# Side-chain substitutions in a minibinder against a leucine-rich repeat protein

The target was a disease resistance R13L4/SHOC-2-like LRR domain-containing protein.

Target sequence: MEEKVKELLQNCPKLQLPCLPSVKDLTVWYCSNEQLKSISNLNALNQLHLCDSDQVSCFPEGMMNNMTSLATLHIYSFRELKELPSDITKLTALSHLRISNCGKLECLPEQGWERLSSLRQLSIIECKSLGSLPDGVRHFTSIFDY

Starting binder sequence: MRKLNKIKLTTDGTIEELAEALAAVYPGAEVVPEDEAEYVVSFKDDDGDDVRFVIEEYKDGDKFIYEIEEFSD

Structure prediction before any mutation:
Amino acid sequence: MEEKVKELLQNCPKLQLPCLPSVKDLTVWYCSNEQLKSISNLNALNQLHLCDSDQVSCFPEGMMNNMTSLATLHIYSFRELKELPSDITKLTALSHLRISNCGKLECLPEQGWERLSSLRQLSIIECKSLGSLPDGVRHFTSIFDY
Amino acid sequence: MRKLNKIKLTTDGTIEELAEALAAVYPGAEVVPEDEAEYVVSFKDDDGDDVRFVIEEYKDGDKFIYEIEEFSD
């Protein structure tokens, strides 16, 4: 009982992004699920760096649907992340994708990689639970050390 | 005060406009300019703990970069 009360009293990050339509470059450390939801409204994003999350096991559904200008996506040290959302393959402007140190990441989307016609570099580094790579991923200039 | 979260971003607005937009999300939040390049947004959360967002502006070439750090008691 007391242990659960103390755990429930643990402060969670409160920072939410307001509507900021001109944001093009965003880096977030210690990312929470609620912050990911607030990021989905930043449709002018060009660069997104997501760093050091102990909370996020999956991304909000549809988060990436409106990120039509995103060219760079870096996901670092999401220790609870188990999968990438399938809508990552809707990021048609994406040129650089890097995923590193996501030790529970088990799989990548199996389909849709052909839509990423601008993707020039795919890096997957230190993702030790990742099994096989989808066939569509092999067409990219990439660094794989998982 | 504990540091819970950090964000770095670029935007076209001023630090004051960013601080006011951030404060509008939180009922009762106050905006305090500490200097020309540092604003603090503060409020009490639902548990009564003091929360502060410290916003710092720095120049990178022709544009400004904003860092926002969240602190809580």

All structures and outcomes here reflect a prediction model's assessment of the interface, and none was measured in a laboratory.

## 1. L4I and L18K

Substituting L4I in the binder's first strand and L18K in its first helix was predicted to weaken binding. I4 moved closer to target P13, but K18 only grazed target L20, where leucine had packed, and binder A21 left target P18. Lysine may have suited this nonpolar patch poorly. The starting design remained the current lead.

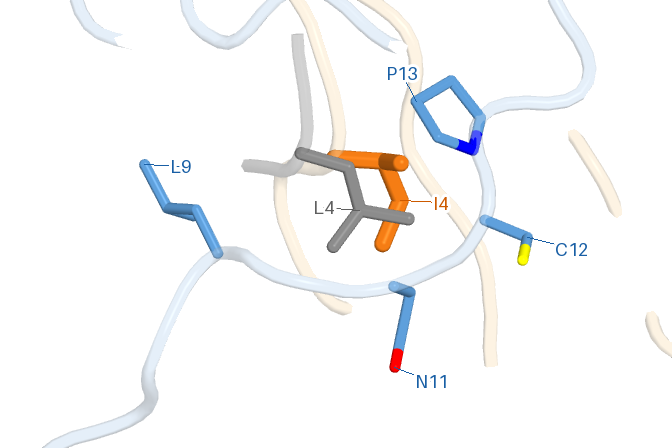
L4I beside target L9, N11, C12 and P13, with the old side chain gray, the new one orange and target residues blue. These views use one predicted model apiece and draw its polar contacts as dashes; the discussion ignores those that don't recur across predictions.

## 2. K8Y and E70Y

The variant with K8Y in strand 1 and E70Y in strand 5 greatly underperformed in silico. Y8 preserved lysine's contacts with target T27 and W29. Y70, however, lay against target C12 and P13 without glutamate's hydrogen bonds to the backbone of target K14 and L15, which seemed the likelier cause.

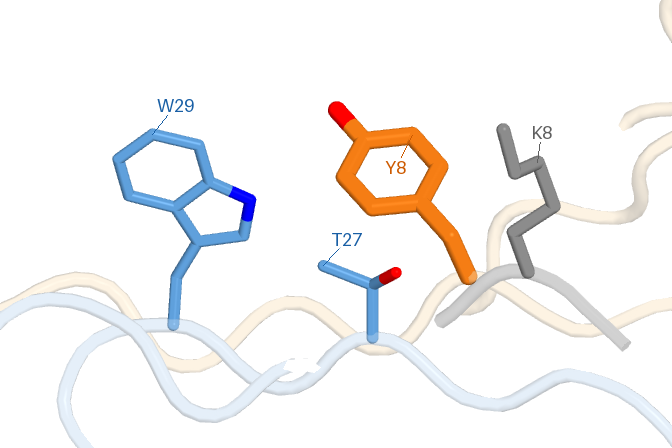
K8Y with target T27 and W29.

## 3. I7A and E70A

Together, I7A in strand 1 and E70A were predicted to diminish binding. I7 had nestled among target L15, L17 and V28, which alanine scarcely reached, and A70 made no lasting contact. Hydrophobic packing and hydrogen bonding were lost at once, so their costs could not be separated.

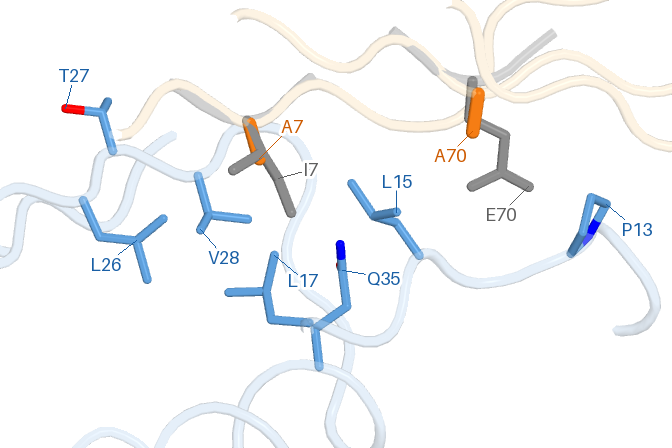
I7A and E70A among target residues including P13, L15, L17 and V28.

## 4. T11I and F53A

By the model, T11I in strand 1 with F53A in strand 4 made binding less likely. Isoleucine, lacking a hydroxyl, lost threonine's hydrogen bond to target S22, while removing the binder's F53 ring left little contact there with target L15. Either loss could have mattered.

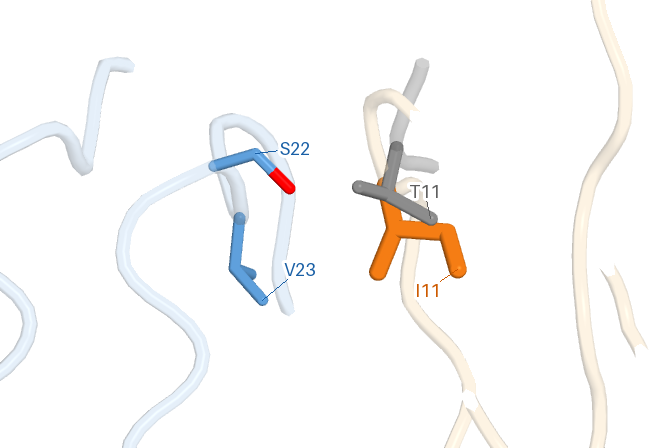
T11I near target S22 and V23.

## 5. N5Y, I68V and E70A

Combining N5Y in strand 1 with I68V and E70A in strand 5 underperformed in silico. Y5 hydrogen-bonded to the backbone of target P13 but gave up asparagine's bonds to target W29, Y30 and Q35. Both shortened side chains in strand 5 lost their hold on target L15, and the binder shifted position.

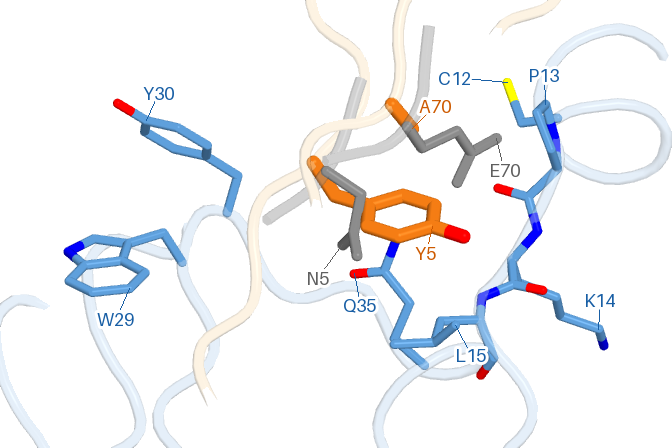
N5Y and E70A with target residues including P13, L15, W29 and Q35.

## 6. D49S and F53Y

The strand 4 substitutions D49S and F53Y were predicted to weaken binding. S49 only brushed target K14, whereas Y53 kept its ring against target L15 and added hydrogen bonds to the backbone of target K14 and L15. These apparent gains did not explain the result.

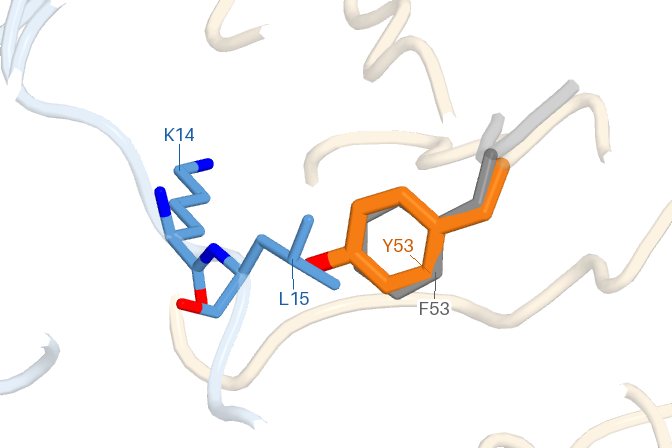
F53Y beside target K14 and L15.

## 7. K63R and E70I

With K63R and E70I in strand 5, the model judged binding less likely. R63 formed a salt bridge with target D25. I70 still touched target L15, but its hydrocarbon side chain could not hydrogen-bond to the backbone there. The new charge pair apparently did not offset this and other losses.

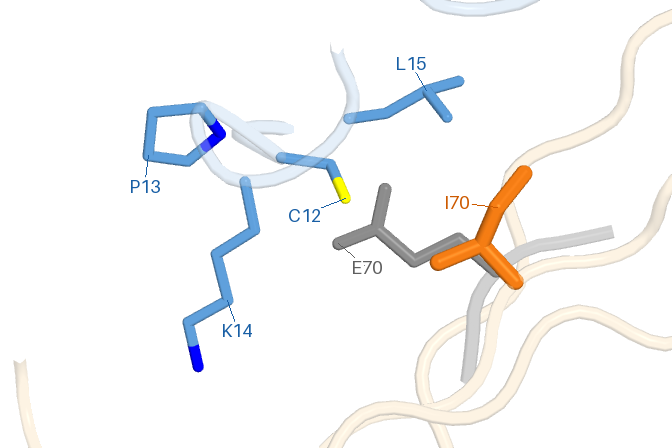
E70I with target C12, P13, K14 and L15.

## 8. N5S and A21E

Pairing N5S in strand 1 with A21E in helix 1 was predicted to strengthen binding. S5 retained packing with target P13 and a hydrogen bond to target Q35, although the bonds to the backbone of target W29 and Y30 disappeared. E21 reached both P18 and L20 of the target, where alanine had met only P18. Its longer side chain may have covered this patch better, but neither substitution was tested alone. This variant became the current lead.

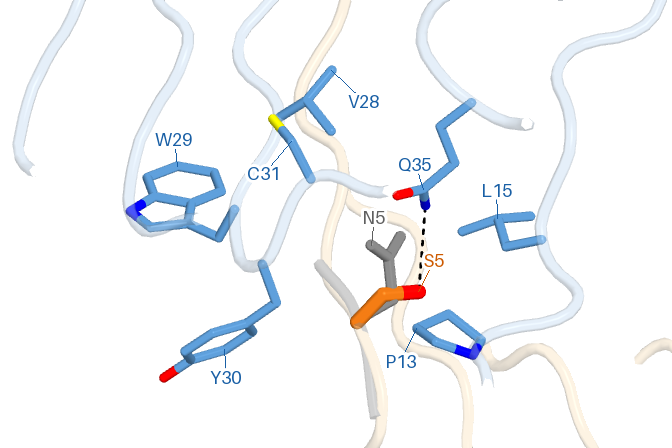
N5S among target residues including P13, W29, Y30 and Q35.

## 9. L4F, L18M and Y26H

A variant bearing L4F, L18M and the loop substitution Y26H underperformed the current lead in silico. M18 added contact with target P18, but F4 left target P13. H26 lost tyrosine's hydrogen bonds to the backbone of target K14 and Q16, perhaps because histidine was too short.

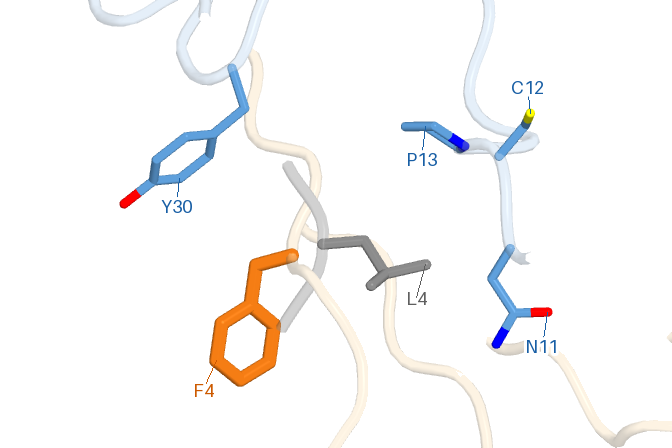
L4F near target N11, C12, P13 and Y30.

## 10. K6M and T11G

K6M and T11G, both in strand 1, were predicted to diminish binding sharply. M6 preserved the backbone pairing and packing with target W29, while G11 lost the hydrogen bond to target S22. So small a change in contacts did not account for so large a decline.

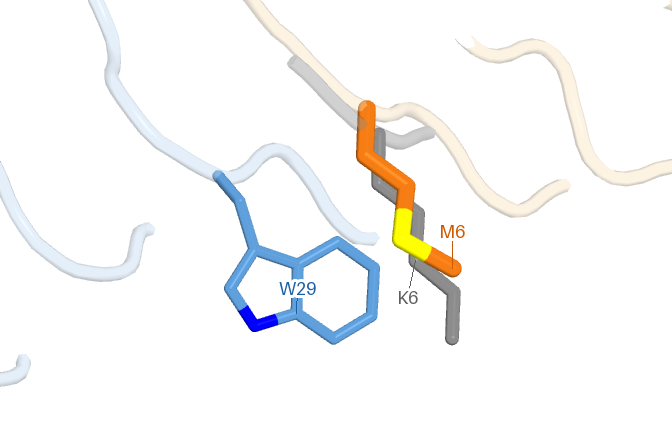
K6M beside target W29.

## 11. K8M and D45L

Predicted binding weakened with K8M and the strand 3 substitution D45L. M8 stayed paired with the backbone of target T27 but no longer packed against that residue. L45 still touched target K14 but could not replace aspartate's salt bridge, suggesting that a negative charge was useful there.

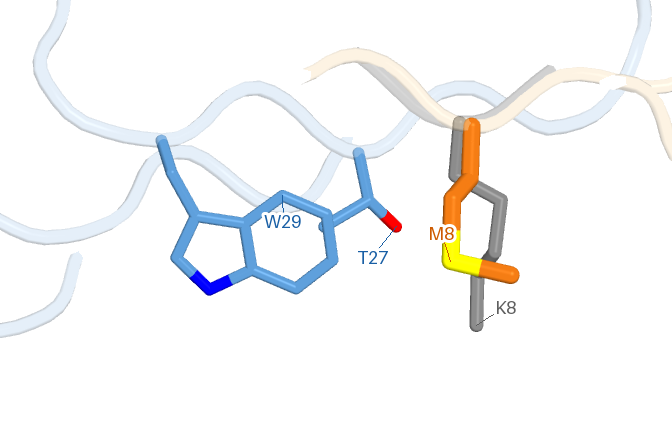
K8M with target T27 and W29.

## 12. E21W and Y26S

The model found the E21W and Y26S variant far less likely to bind. W21 spread across target P18, C19 and L20, but S26 lost contact altogether and binder V25 came away from target P18. As with histidine, the missing bonds from position 26 to the target backbone offered a plausible explanation, though tryptophan's bulk may have contributed.

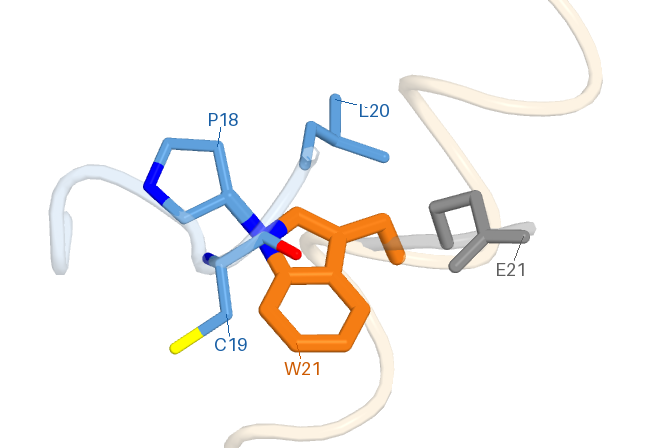
E21W beside target P18, C19 and L20.

## 13. I7V and V25L

I7V in strand 1 and V25L in helix 1 were together predicted to boost binding. Unlike alanine, valine at position 7 maintained contact with target L15, L17 and V28. The longer L25 reached target Q16 as well as P18, which may have improved the helix's fit. Both substitutions were carried into the current lead.

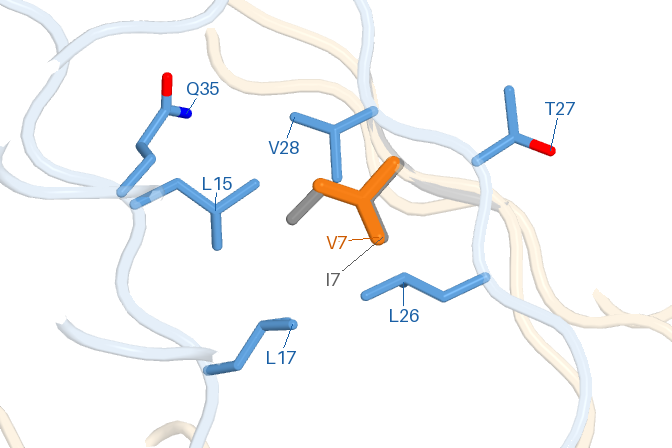
I7V among target residues including L15, L17 and V28.

## 14. K8H and E70W

Introducing K8H and E70W made the design far less likely to bind, by the model. The binder could not be placed reliably, so its new contacts were unknown. A bulky indole was plausibly a poor replacement for the glutamate that had bonded to the backbone of target K14 and L15.

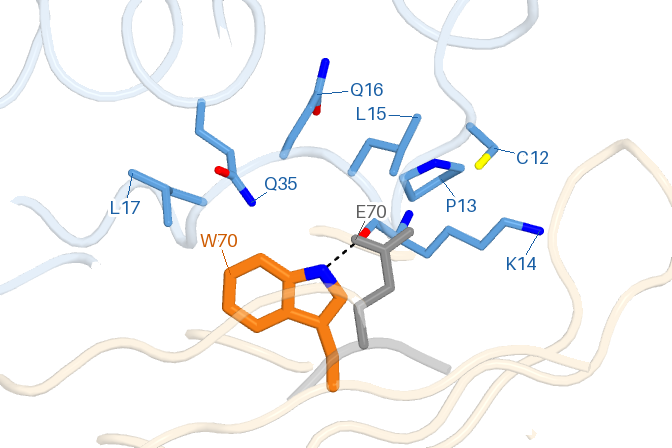
E70W with target residues including P13, K14 and L15.

## 15. L4N, S5G and E70Q

The combination of L4N, S5G and E70Q underperformed by a wide margin in silico. All the replaced residues had rested against target P13, and without them the model found no dependable binding arrangement. Glutamine resembles glutamate without the charge, but the accompanying substitutions prevented any conclusion about charge alone.

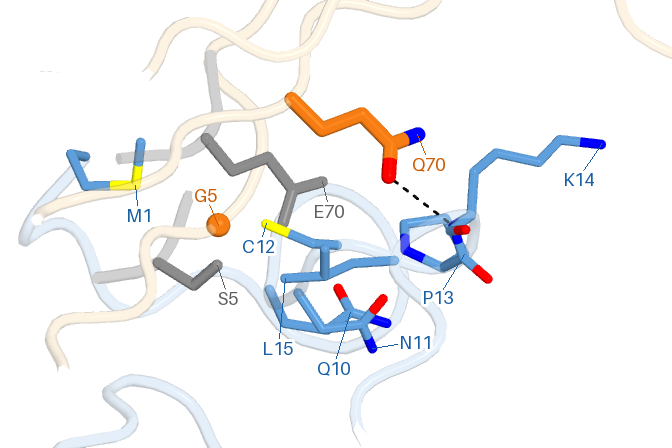
E70Q and S5G with target residues including P13, K14 and L15.

## 16. L22E and F53H

L22E in helix 1 with F53H in strand 4 was predicted to weaken binding greatly. Both original side chains had packed against target L15. H53 still did so, but E22 made only glancing contact. Surrounding a leucine with polar groups, especially a carboxylate, was probably unfavorable.

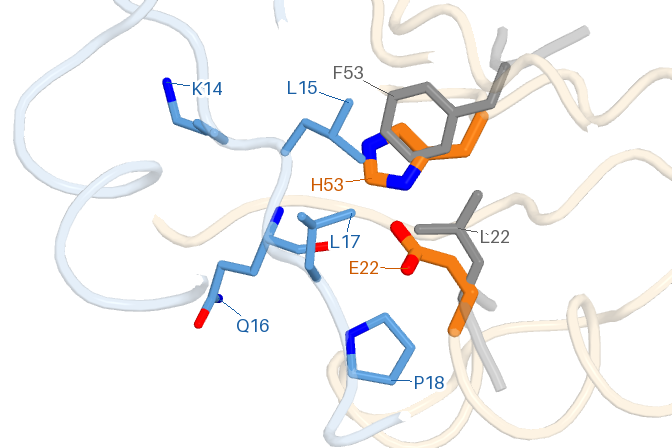
L22E and F53H beside target residues K14 through P18.

## 17. K63F and E70L

Modelled binding diminished steeply with K63F and E70L. In the current lead, K63 formed a salt bridge with target D25, and E70 bonded to the backbone of target K14 and L15. Neither nonpolar replacement could supply that chemistry, and the variant's placement was too uncertain to interpret.

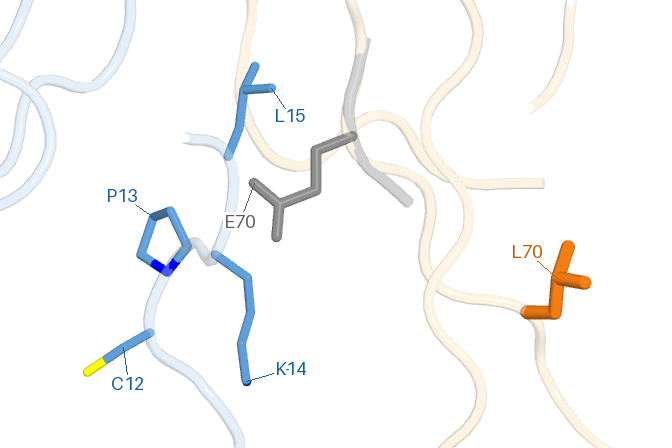
E70L near target C12, P13, K14 and L15, with the variant overlaid on the earlier design's pose.

## 18. K8R, T11G and G13I

The variant with K8R and T11G in strand 1 and G13I in the following loop outperformed the current lead in silico. R8 kept lysine's contacts with target T27 and W29, G11 lost the hydrogen bond to target S22, and I13 lightly touched target L20 and S22. Binder T10 gained hydrogen bonds to target K24 and D25, but these had also appeared in underperforming variants, so the reason remained unclear. All three substitutions were kept, showing that T11G could be tolerated with different partners.

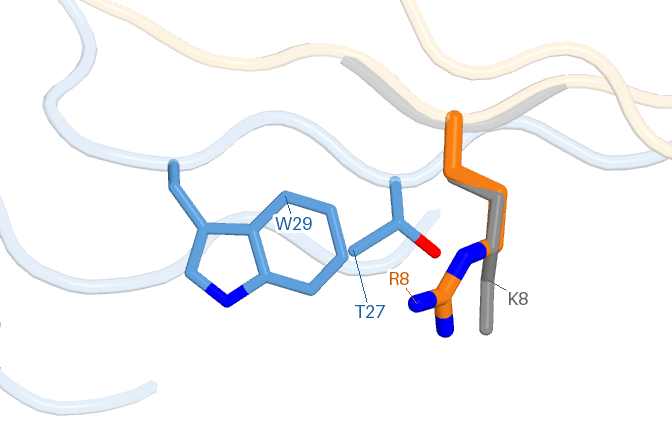
K8R with target T27 and W29.

## The final design

Variant 18 was the best overall and was predicted to bind far better than the starting design. It carried N5S, I7V, K8R, T11G, G13I, A21E and V25L.

Final binder sequence: MRKLSKVRLTGDITIEELAEELAALYPGAEVVPEDEAEYVVSFKDDDGDDVRFVIEEYKDGDKFIYEIEEFSD

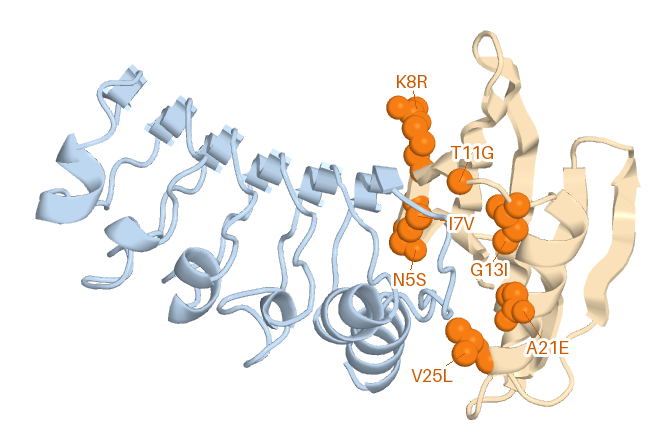
The whole final complex, with the target pale blue, the binder pale orange and side chains that differ from the start as orange spheres.

## What this target wants from a binder

The predictions favored a first strand paired with the backbone of target K24, D25, T27 and W29. Along it, the best design had a small polar serine at position 5, a branched hydrophobic valine at 7, and long basic side chains at 6 and 8 against target W29.

They also favored nonpolar cover for target L15 from binder V7, L22, F53 and I68, and side chains long enough to reach target P18 or L20 at binder positions 18, 21 and 25. Binder Y26 and E70 supplied hydrogen bonds to the target backbone from K14 to Q16, while binder D45 matched the charge of target K14.

Every variant that replaced binder E70, Y26 or F53 underperformed in silico, although always alongside other substitutions. The predictions therefore argued for keeping those residues, and against truncating the side chains around target L15 to alanine or making that hydrophobic cluster polar.